Client: The target is a thioesterase domain-containing protein from Halobacteria.

Target sequence: MSLQSMFNDIPFVKRLGMEITAVEDGAAVGELPLQDSHSSNPESMIAHGGVTYSLVDTVGGAAVVSQSGTVSPTVDMRIDYLAPATADLRAEAEVVRNGGSVAVVDVEVYDADDHHIASARGTYKTDGERGESPWTKGVDESAVKQLTDD

Starting minibinder: SKKATVEFLEIVMVRIKRALPDNPEAKELIKQYEAVLRTKSLDKLYDFFKRHIDLIEKLYREFKVKKAARDALN

Co-folded model of the target and the binder:
Amino acid sequence: MSLQSMFNDIPFVKRLGMEITAVEDGAAVGELPLQDSHSSNPESMIAHGGVTYSLVDTVGGAAVVSQSGTVSPTVDMRIDYLAPATADLRAEAEVVRNGGSVAVVDVEVYDADDHHIASARGTYKTDGERGESPWTKGVDESAVKQLTDD
Amino acid sequence: SKKATVEFLEIVMVRIKRALPDNPEAKELIKQYEAVLRTKSLDKLYDFFKRHIDLIEKLYREFKVKKAARDALN
């Protein structure tokens, strides 16, 4: 079981219909196709800010855990909502600092029309026990070599 | 596998995009990549990455240099 599939099996992740589509050593990508139940507006699709937050928190968490190898709860998340979320969402996360007890991650959200929906920075507690989690299996760079051997 | 290769290179593209926002080659590459990404086709993404792999590798090396410099300051 990969770290990606472990996150995708989380009941809340499944309930919202989001999916982590890639995880690599402090970076992650996730997608959230919008459903009517996500809308804050009964007349049109405008995803509730909490839906966007949930995607940010999950994808940021996946990026952090890919380096920490342990349960890494969210401490704080600051989100700037830049545009209405009217089409399917994609989040791109990268850890920008990992000090051993707290990790800092940047997350950017775009929609399917390439609008910049949100920008976030989160902090996660990473000083839990390490070494026994399947998440500590490294992410393998051999995929790049596979393409370059063509 | 093809899926694993595509997933890894999607992360590489995220890193290139963030590290090299003003590099003209990176900007054009990311624009083309995002158009292919919207097709939601594993095969098209794989073919895109295969076609552009030399440029991707070059830009990823530039990202690694910037990351190493950032890490040395922390």

Consultant: Every structure and every effect on binding discussed here is computed rather than measured.

Client: Tag the binder's I11V variant against the starting design: is it predicted to be better, worse or a tie?

Consultant: Worse. I11, in the binder's first helix, rests against target A22, V23, E24, A27 and A28. With valine, the binder cannot be placed reliably. Valine is also branched and nonpolar but has one carbon fewer, so it probably covers this patch less well. The starting design remains the current lead.

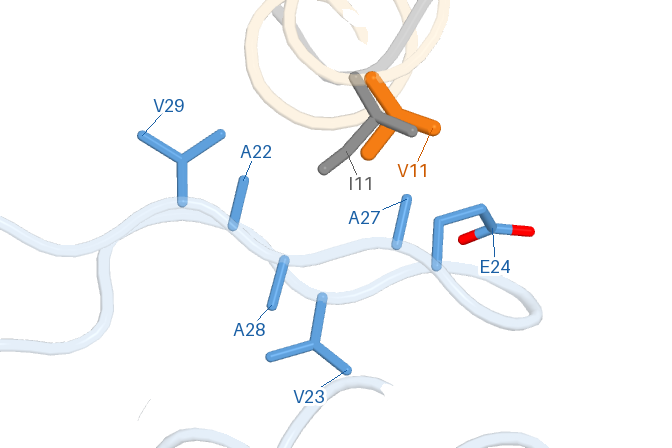
The I11V site, with the old side chain in gray, the new one in orange, and target A22, V23, E24, A27, A28 and V29 in blue. Here and below, any dashes link polar atoms that lie close in one sampled model; some don't hold up in repeat predictions, and the text doesn't count them.

Client: Does the E34N variant retain less predicted affinity than the current lead?

Consultant: No, it holds more. E34, in the binder's second helix, forms a salt bridge with target R90 but also sits near the target's acidic E92 and D114. Neutral asparagine lies against D114, and binder E10 now pairs with R90. Relief of charge repulsion is the likely benefit. E34N is carried forward.

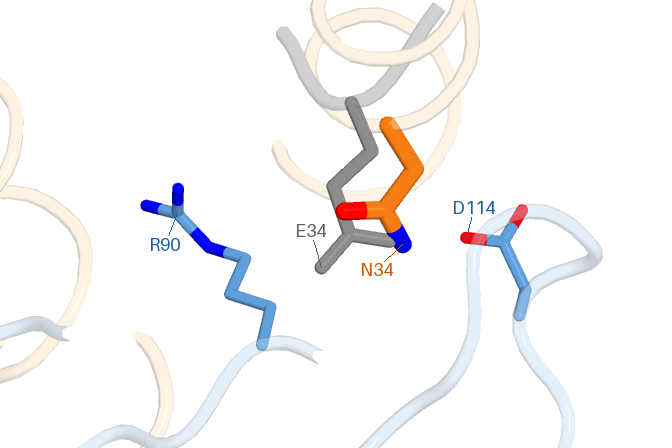
E34N, shown with target R90 and D114.

Client: Suppose someone swaps in R15T+L37I. Would that be a predicted upgrade for binding?

Consultant: No, a large downgrade. In the current lead, binder R15 hydrogen-bonds to the backbone of target E24 and D25 and pairs with E94, while binder L37 leans on target R90. The variant has no dependable bound arrangement. Threonine is probably too short to replace arginine, but its effect cannot be separated from that of L37I.

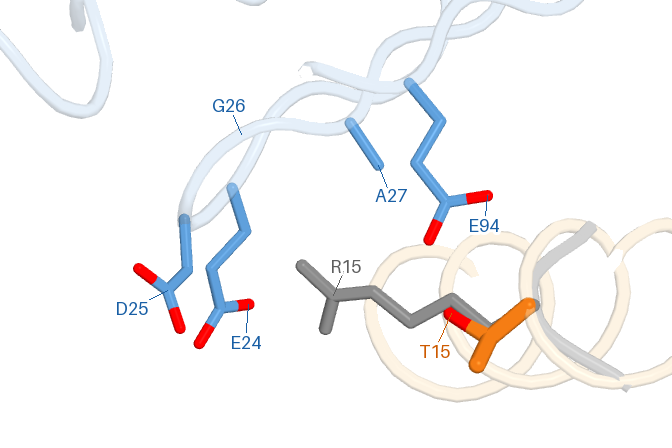
R15T, shown with target E24, D25, G26, A27 and E94.

Client: Judge the R38K variant: does modelled binding drop?

Consultant: No, it holds steady. Arginine and lysine at this second-helix position both form a salt bridge with target D114, which suggests that either positive side chain will serve. With nothing gained, the current lead keeps R38.

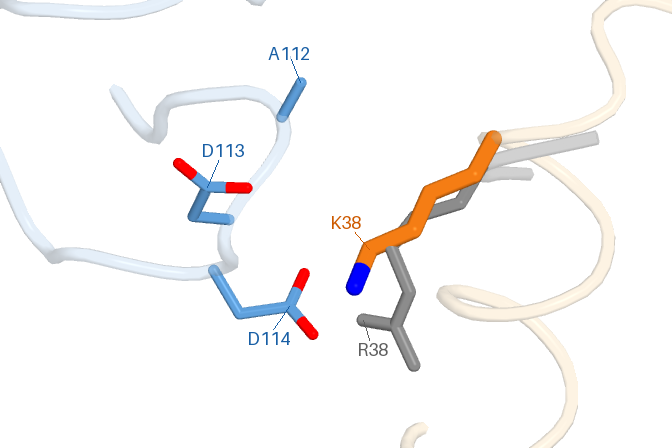
R38K beside target A112, D113 and D114.

Client: Better, worse or tie: what is the prediction for R18S+K40E?

Consultant: Worse. Binder R18 lies against target E94 and D106 and forms salt bridges with them, whereas serine offers only a hydrogen bond to E94. In a binder loop, K40E turns an attraction to target D88 into a meeting of like charges. Binder E10 also loses its pairing with target R90. Both substitutions remove positive charge near acidic residues, so either could contribute.

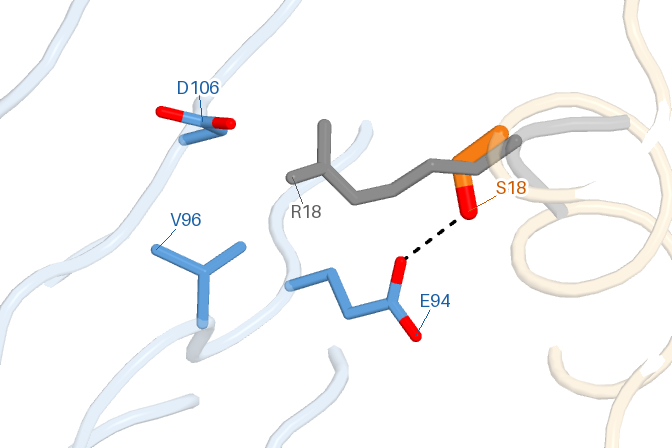
R18S, shown with target E94, V96 and D106.

Client: Is the I11N variant expected to retain less affinity than the current lead?

Consultant: Yes, far less. No convincing complex emerges once asparagine replaces the isoleucine covering the target patch around A22, V23 and A27. The side chains are similar in size, but burying a polar amide without hydrogen-bond partners is costly. Together with I11V, this suggests that both nonpolar character and fit matter.

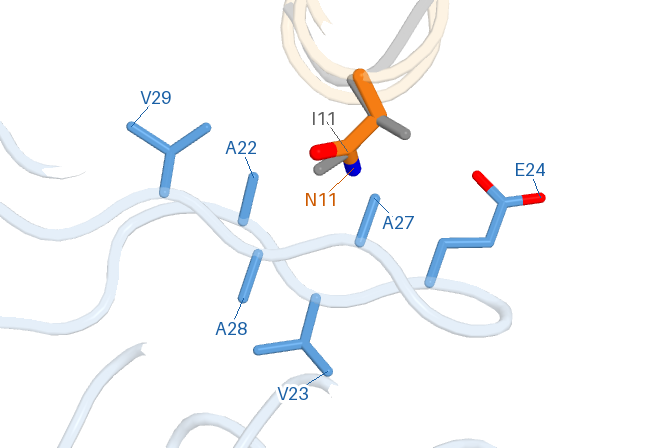
I11N among target A22, V23, E24, A27, A28 and V29.

Client: Would swapping in K17S+R18K be an upgrade for predicted binding?

Consultant: No, a steep downgrade. Binder K17 normally pairs with target E92 and rests on Y110, while binder R18 engages target E94 and D106. The variant's placement is too uncertain to assign new contacts. Serine gives up charge and reach, and lysine lacks arginine's broad hydrogen-bonding head, but neither substitution can be blamed alone.

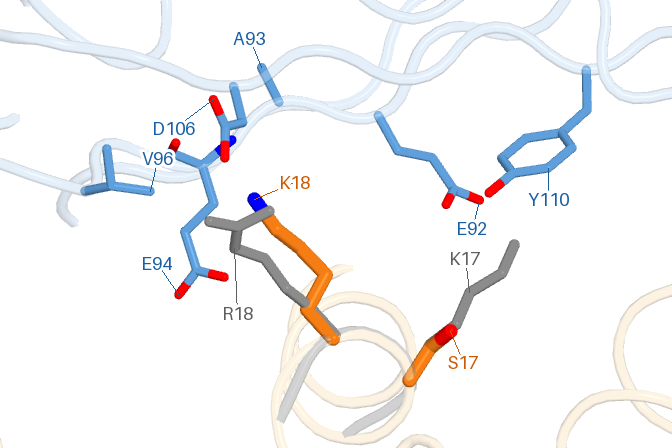
K17S+R18K laid onto the earlier design's pose, with target E92, E94, D106 and Y110.

Client: Judge L37Q: does computed binding fall?

Consultant: No, it stays about level. Glutamine keeps leucine's contact with target R90 and adds a hydrogen bond to target E31, which also gains a salt bridge with binder K40. Added polar contacts need not improve a design, perhaps because they replace good interactions with water. L37 stays.

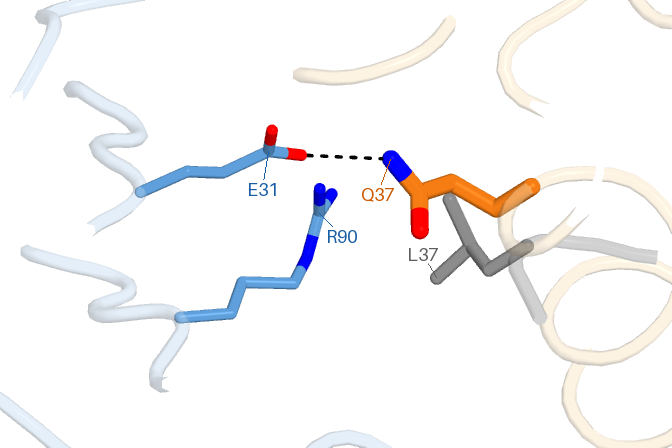
L37Q beside target E31 and R90.

Client: How would you tag the prediction for K17Y: better, worse or tie?

Consultant: Worse, by a wide margin. The binder's lysine offers a positive charge to target E92 and a flexible chain to Y110. With tyrosine, the binder finds no trustworthy position on the target. A rigid, neutral ring cannot preserve that salt bridge and may also fit poorly.

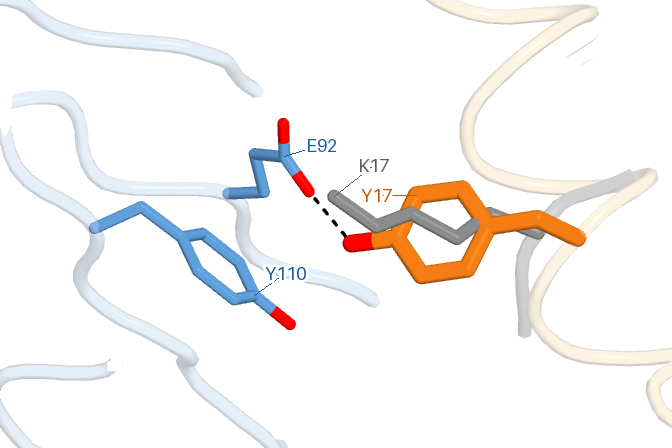
K17Y, shown with target E92 and Y110.

Client: Does R15F retain less modelled affinity than the current lead?

Consultant: Yes, it retains less. Phenylalanine settles against target A27 and E94, but it cannot reproduce arginine's hydrogen bonds to the E24 and D25 backbone or its salt bridge with E94. Nonpolar contact appears to be poor compensation in this acidic region.

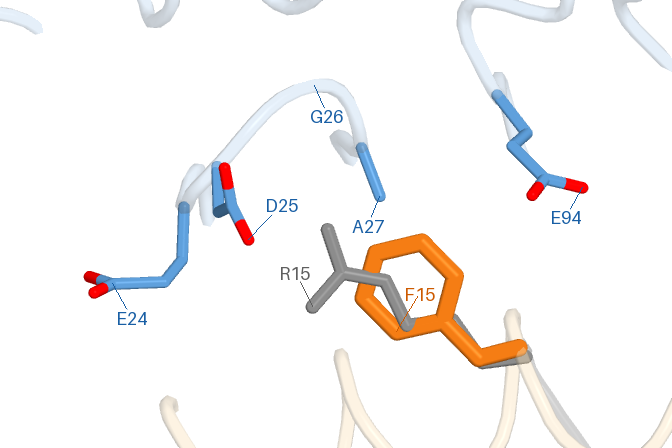
R15F near target E24, D25, A27 and E94.

Client: Suppose R15Y goes in instead. Is that an upgrade in the predictions?

Consultant: No, a downgrade from the current lead. Tyrosine contacts target A27 and E94 and keeps a hydrogen bond to the D25 backbone, but arginine's bond to E24 and its charge are gone. Elsewhere, binder R18 gains a salt bridge with target E108, and binder K17 leaves target Y110. Even a polar ring seems unable to stand in for R15.

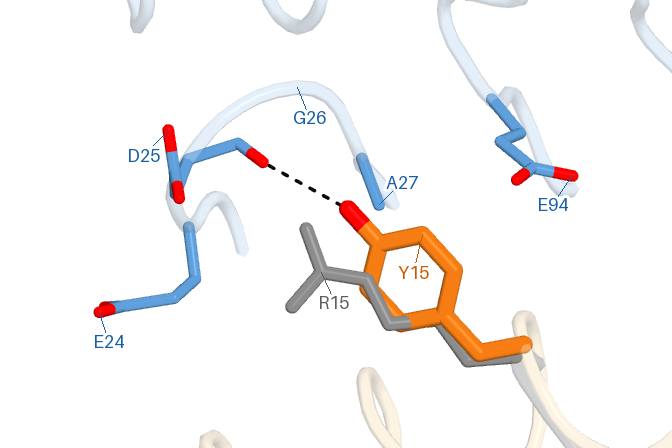
R15Y near target E24, D25, A27 and E94.

Client: Judge F63Y+N74Q: does predicted binding drop?

Consultant: No, it climbs. F63, in the binder's third helix, only grazes target E94, whereas tyrosine, with its added hydroxyl, hydrogen-bonds to it. At the binder's end, N74 has no consistent partner, and glutamine just brushes target V96 and R97. The new hydrogen bond is a plausible contributor, but no variant separates the substitutions. Both join E34N in the current lead.

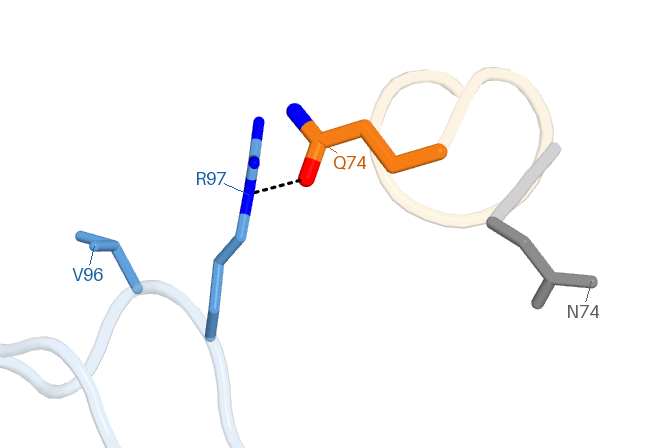
N74Q, shown with target V96 and R97.

Client: Which tag do the predictions give K40S: better, worse or tie?

Consultant: Worse. In the current lead, this loop lysine makes no lasting contact with the target, and neither does the serine. The salt bridge between binder E10 and target R90 disappears, but the local contacts do not explain the result. Losing positive charge near an acidic surface is one possibility.

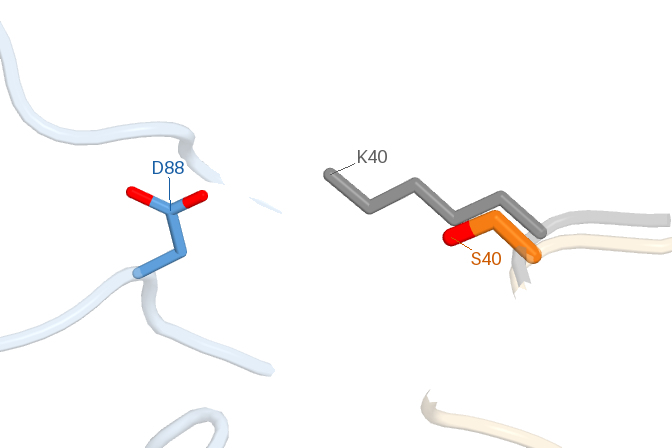
K40S, shown with target D88.

Client: Does E10K retain less computed affinity than the current lead?

Consultant: No, about the same. This first-helix position trades its salt bridge with target R90 for contact with target A22. Binder K40 pairs with target D88, and binder Q74 hydrogen-bonds to the backbone of target V96. Against that, binder R15 loses its salt bridge with target E94, binder Y33 loses its hydrogen bond to R90, and binder K17 sits near R90's like charge. The changes appear to cancel, and E10 stays.

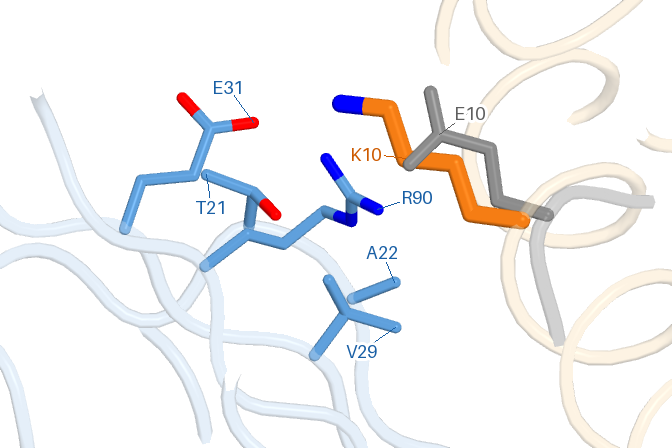
E10K among target T21, A22, V29, E31 and R90.

Client: If someone swaps in F8H, is binding expected to improve?

Consultant: Yes, it is an upgrade. F8, in the binder's first helix, lies against target E24. Histidine preserves that contact and adds a hydrogen bond to E24, while binder K40 regains its salt bridge with target D88. A ring that can donate a hydrogen bond probably suits an acidic neighbour better than a purely nonpolar one. F8H is carried forward.

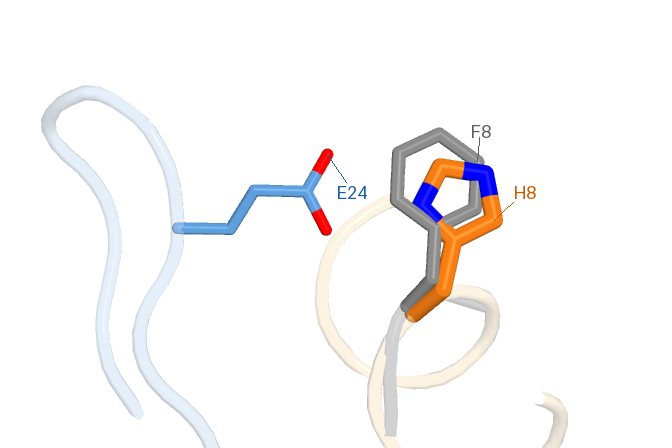
F8H beside target E24.

Client: Judge E7I+I11F: does modelled binding drop?

Consultant: Yes, it drops sharply. In the current lead, binder E7 touches target A22, and binder I11 covers the patch around target A22, V23 and A27. The variant yields no credible docked structure. Phenylalanine may be too bulky where isoleucine fits, though E7I could share the responsibility.

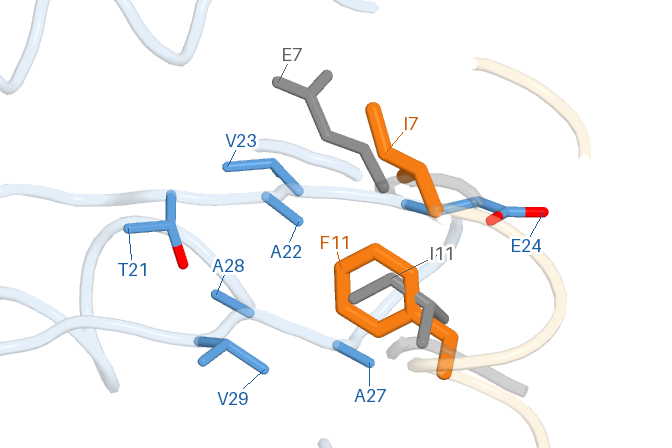
E7I+I11F with target T21, A22, V23, E24, A27, A28 and V29.

Client: Tag E10R+R38K: is it predicted to be better, worse or a tie?

Consultant: A tie. Binder position 10 switches its salt bridge from target R90 to E31, and position 38 switches from target D114 to D113 while also touching A112. D114 instead pairs with binder K17 and hydrogen-bonds to binder N34. Meanwhile, K17 sits near the like-charged R90, and binder Y33 loses its hydrogen bond to R90. The charges seem to find new partners without net benefit, so neither substitution is kept.

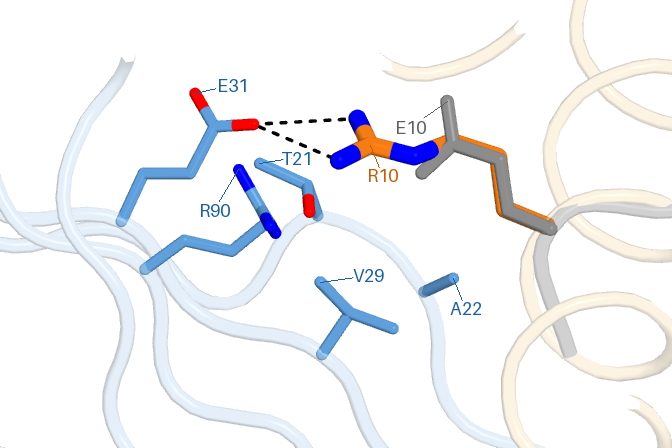
E10R among target T21, A22, V29, E31 and R90.

Client: Which design comes out best overall?

Consultant: The one carrying F8H+E34N+F63Y+N74Q. It ranks far above the starting design in predicted binding, and its interface is modelled with confidence.

Final sequence: SKKATVEHLEIVMVRIKRALPDNPEAKELIKQYNAVLRTKSLDKLYDFFKRHIDLIEKLYREYKVKKAARDALQ

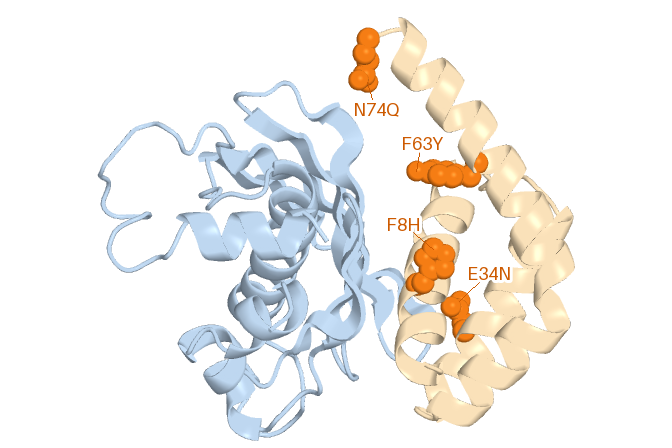
The whole final complex, with the target in pale blue, the binder in pale orange, and the side chains of F8H+E34N+F63Y+N74Q as orange spheres.

Client: What does this target want from a binder?

Consultant: The predictions favor a first helix that brings a well-fitted nonpolar residue and several long, positive side chains to the target's largely acidic strands. Binder I11 covers the patch around target A22, V23 and A27. Binder R15 reaches the backbone of target E24 and D25, binder K17 meets target E92 and Y110, and binder R18 pairs with target E94 and D106, although the evidence for R18 comes only from combined substitutions.

Around that core, they favor histidine at binder position 8 beside target E24, neutral asparagine at 34 beside target D114, and lysine at 40 near target D88. Tyrosine at 63, which hydrogen-bonds to target E94, is favored together with glutamine at 74. Binder positions 10, 37 and 38 are more forgiving: 10 accepts either charge, 37 leucine or glutamine, and 38 arginine or lysine.

The predictions argue against shrinking I11 or making it polar, and possibly against enlarging it. They also disfavor aromatic rings at 15 or 17, removing the positive charge at 40, and an acid at 34, close to the target's own acids.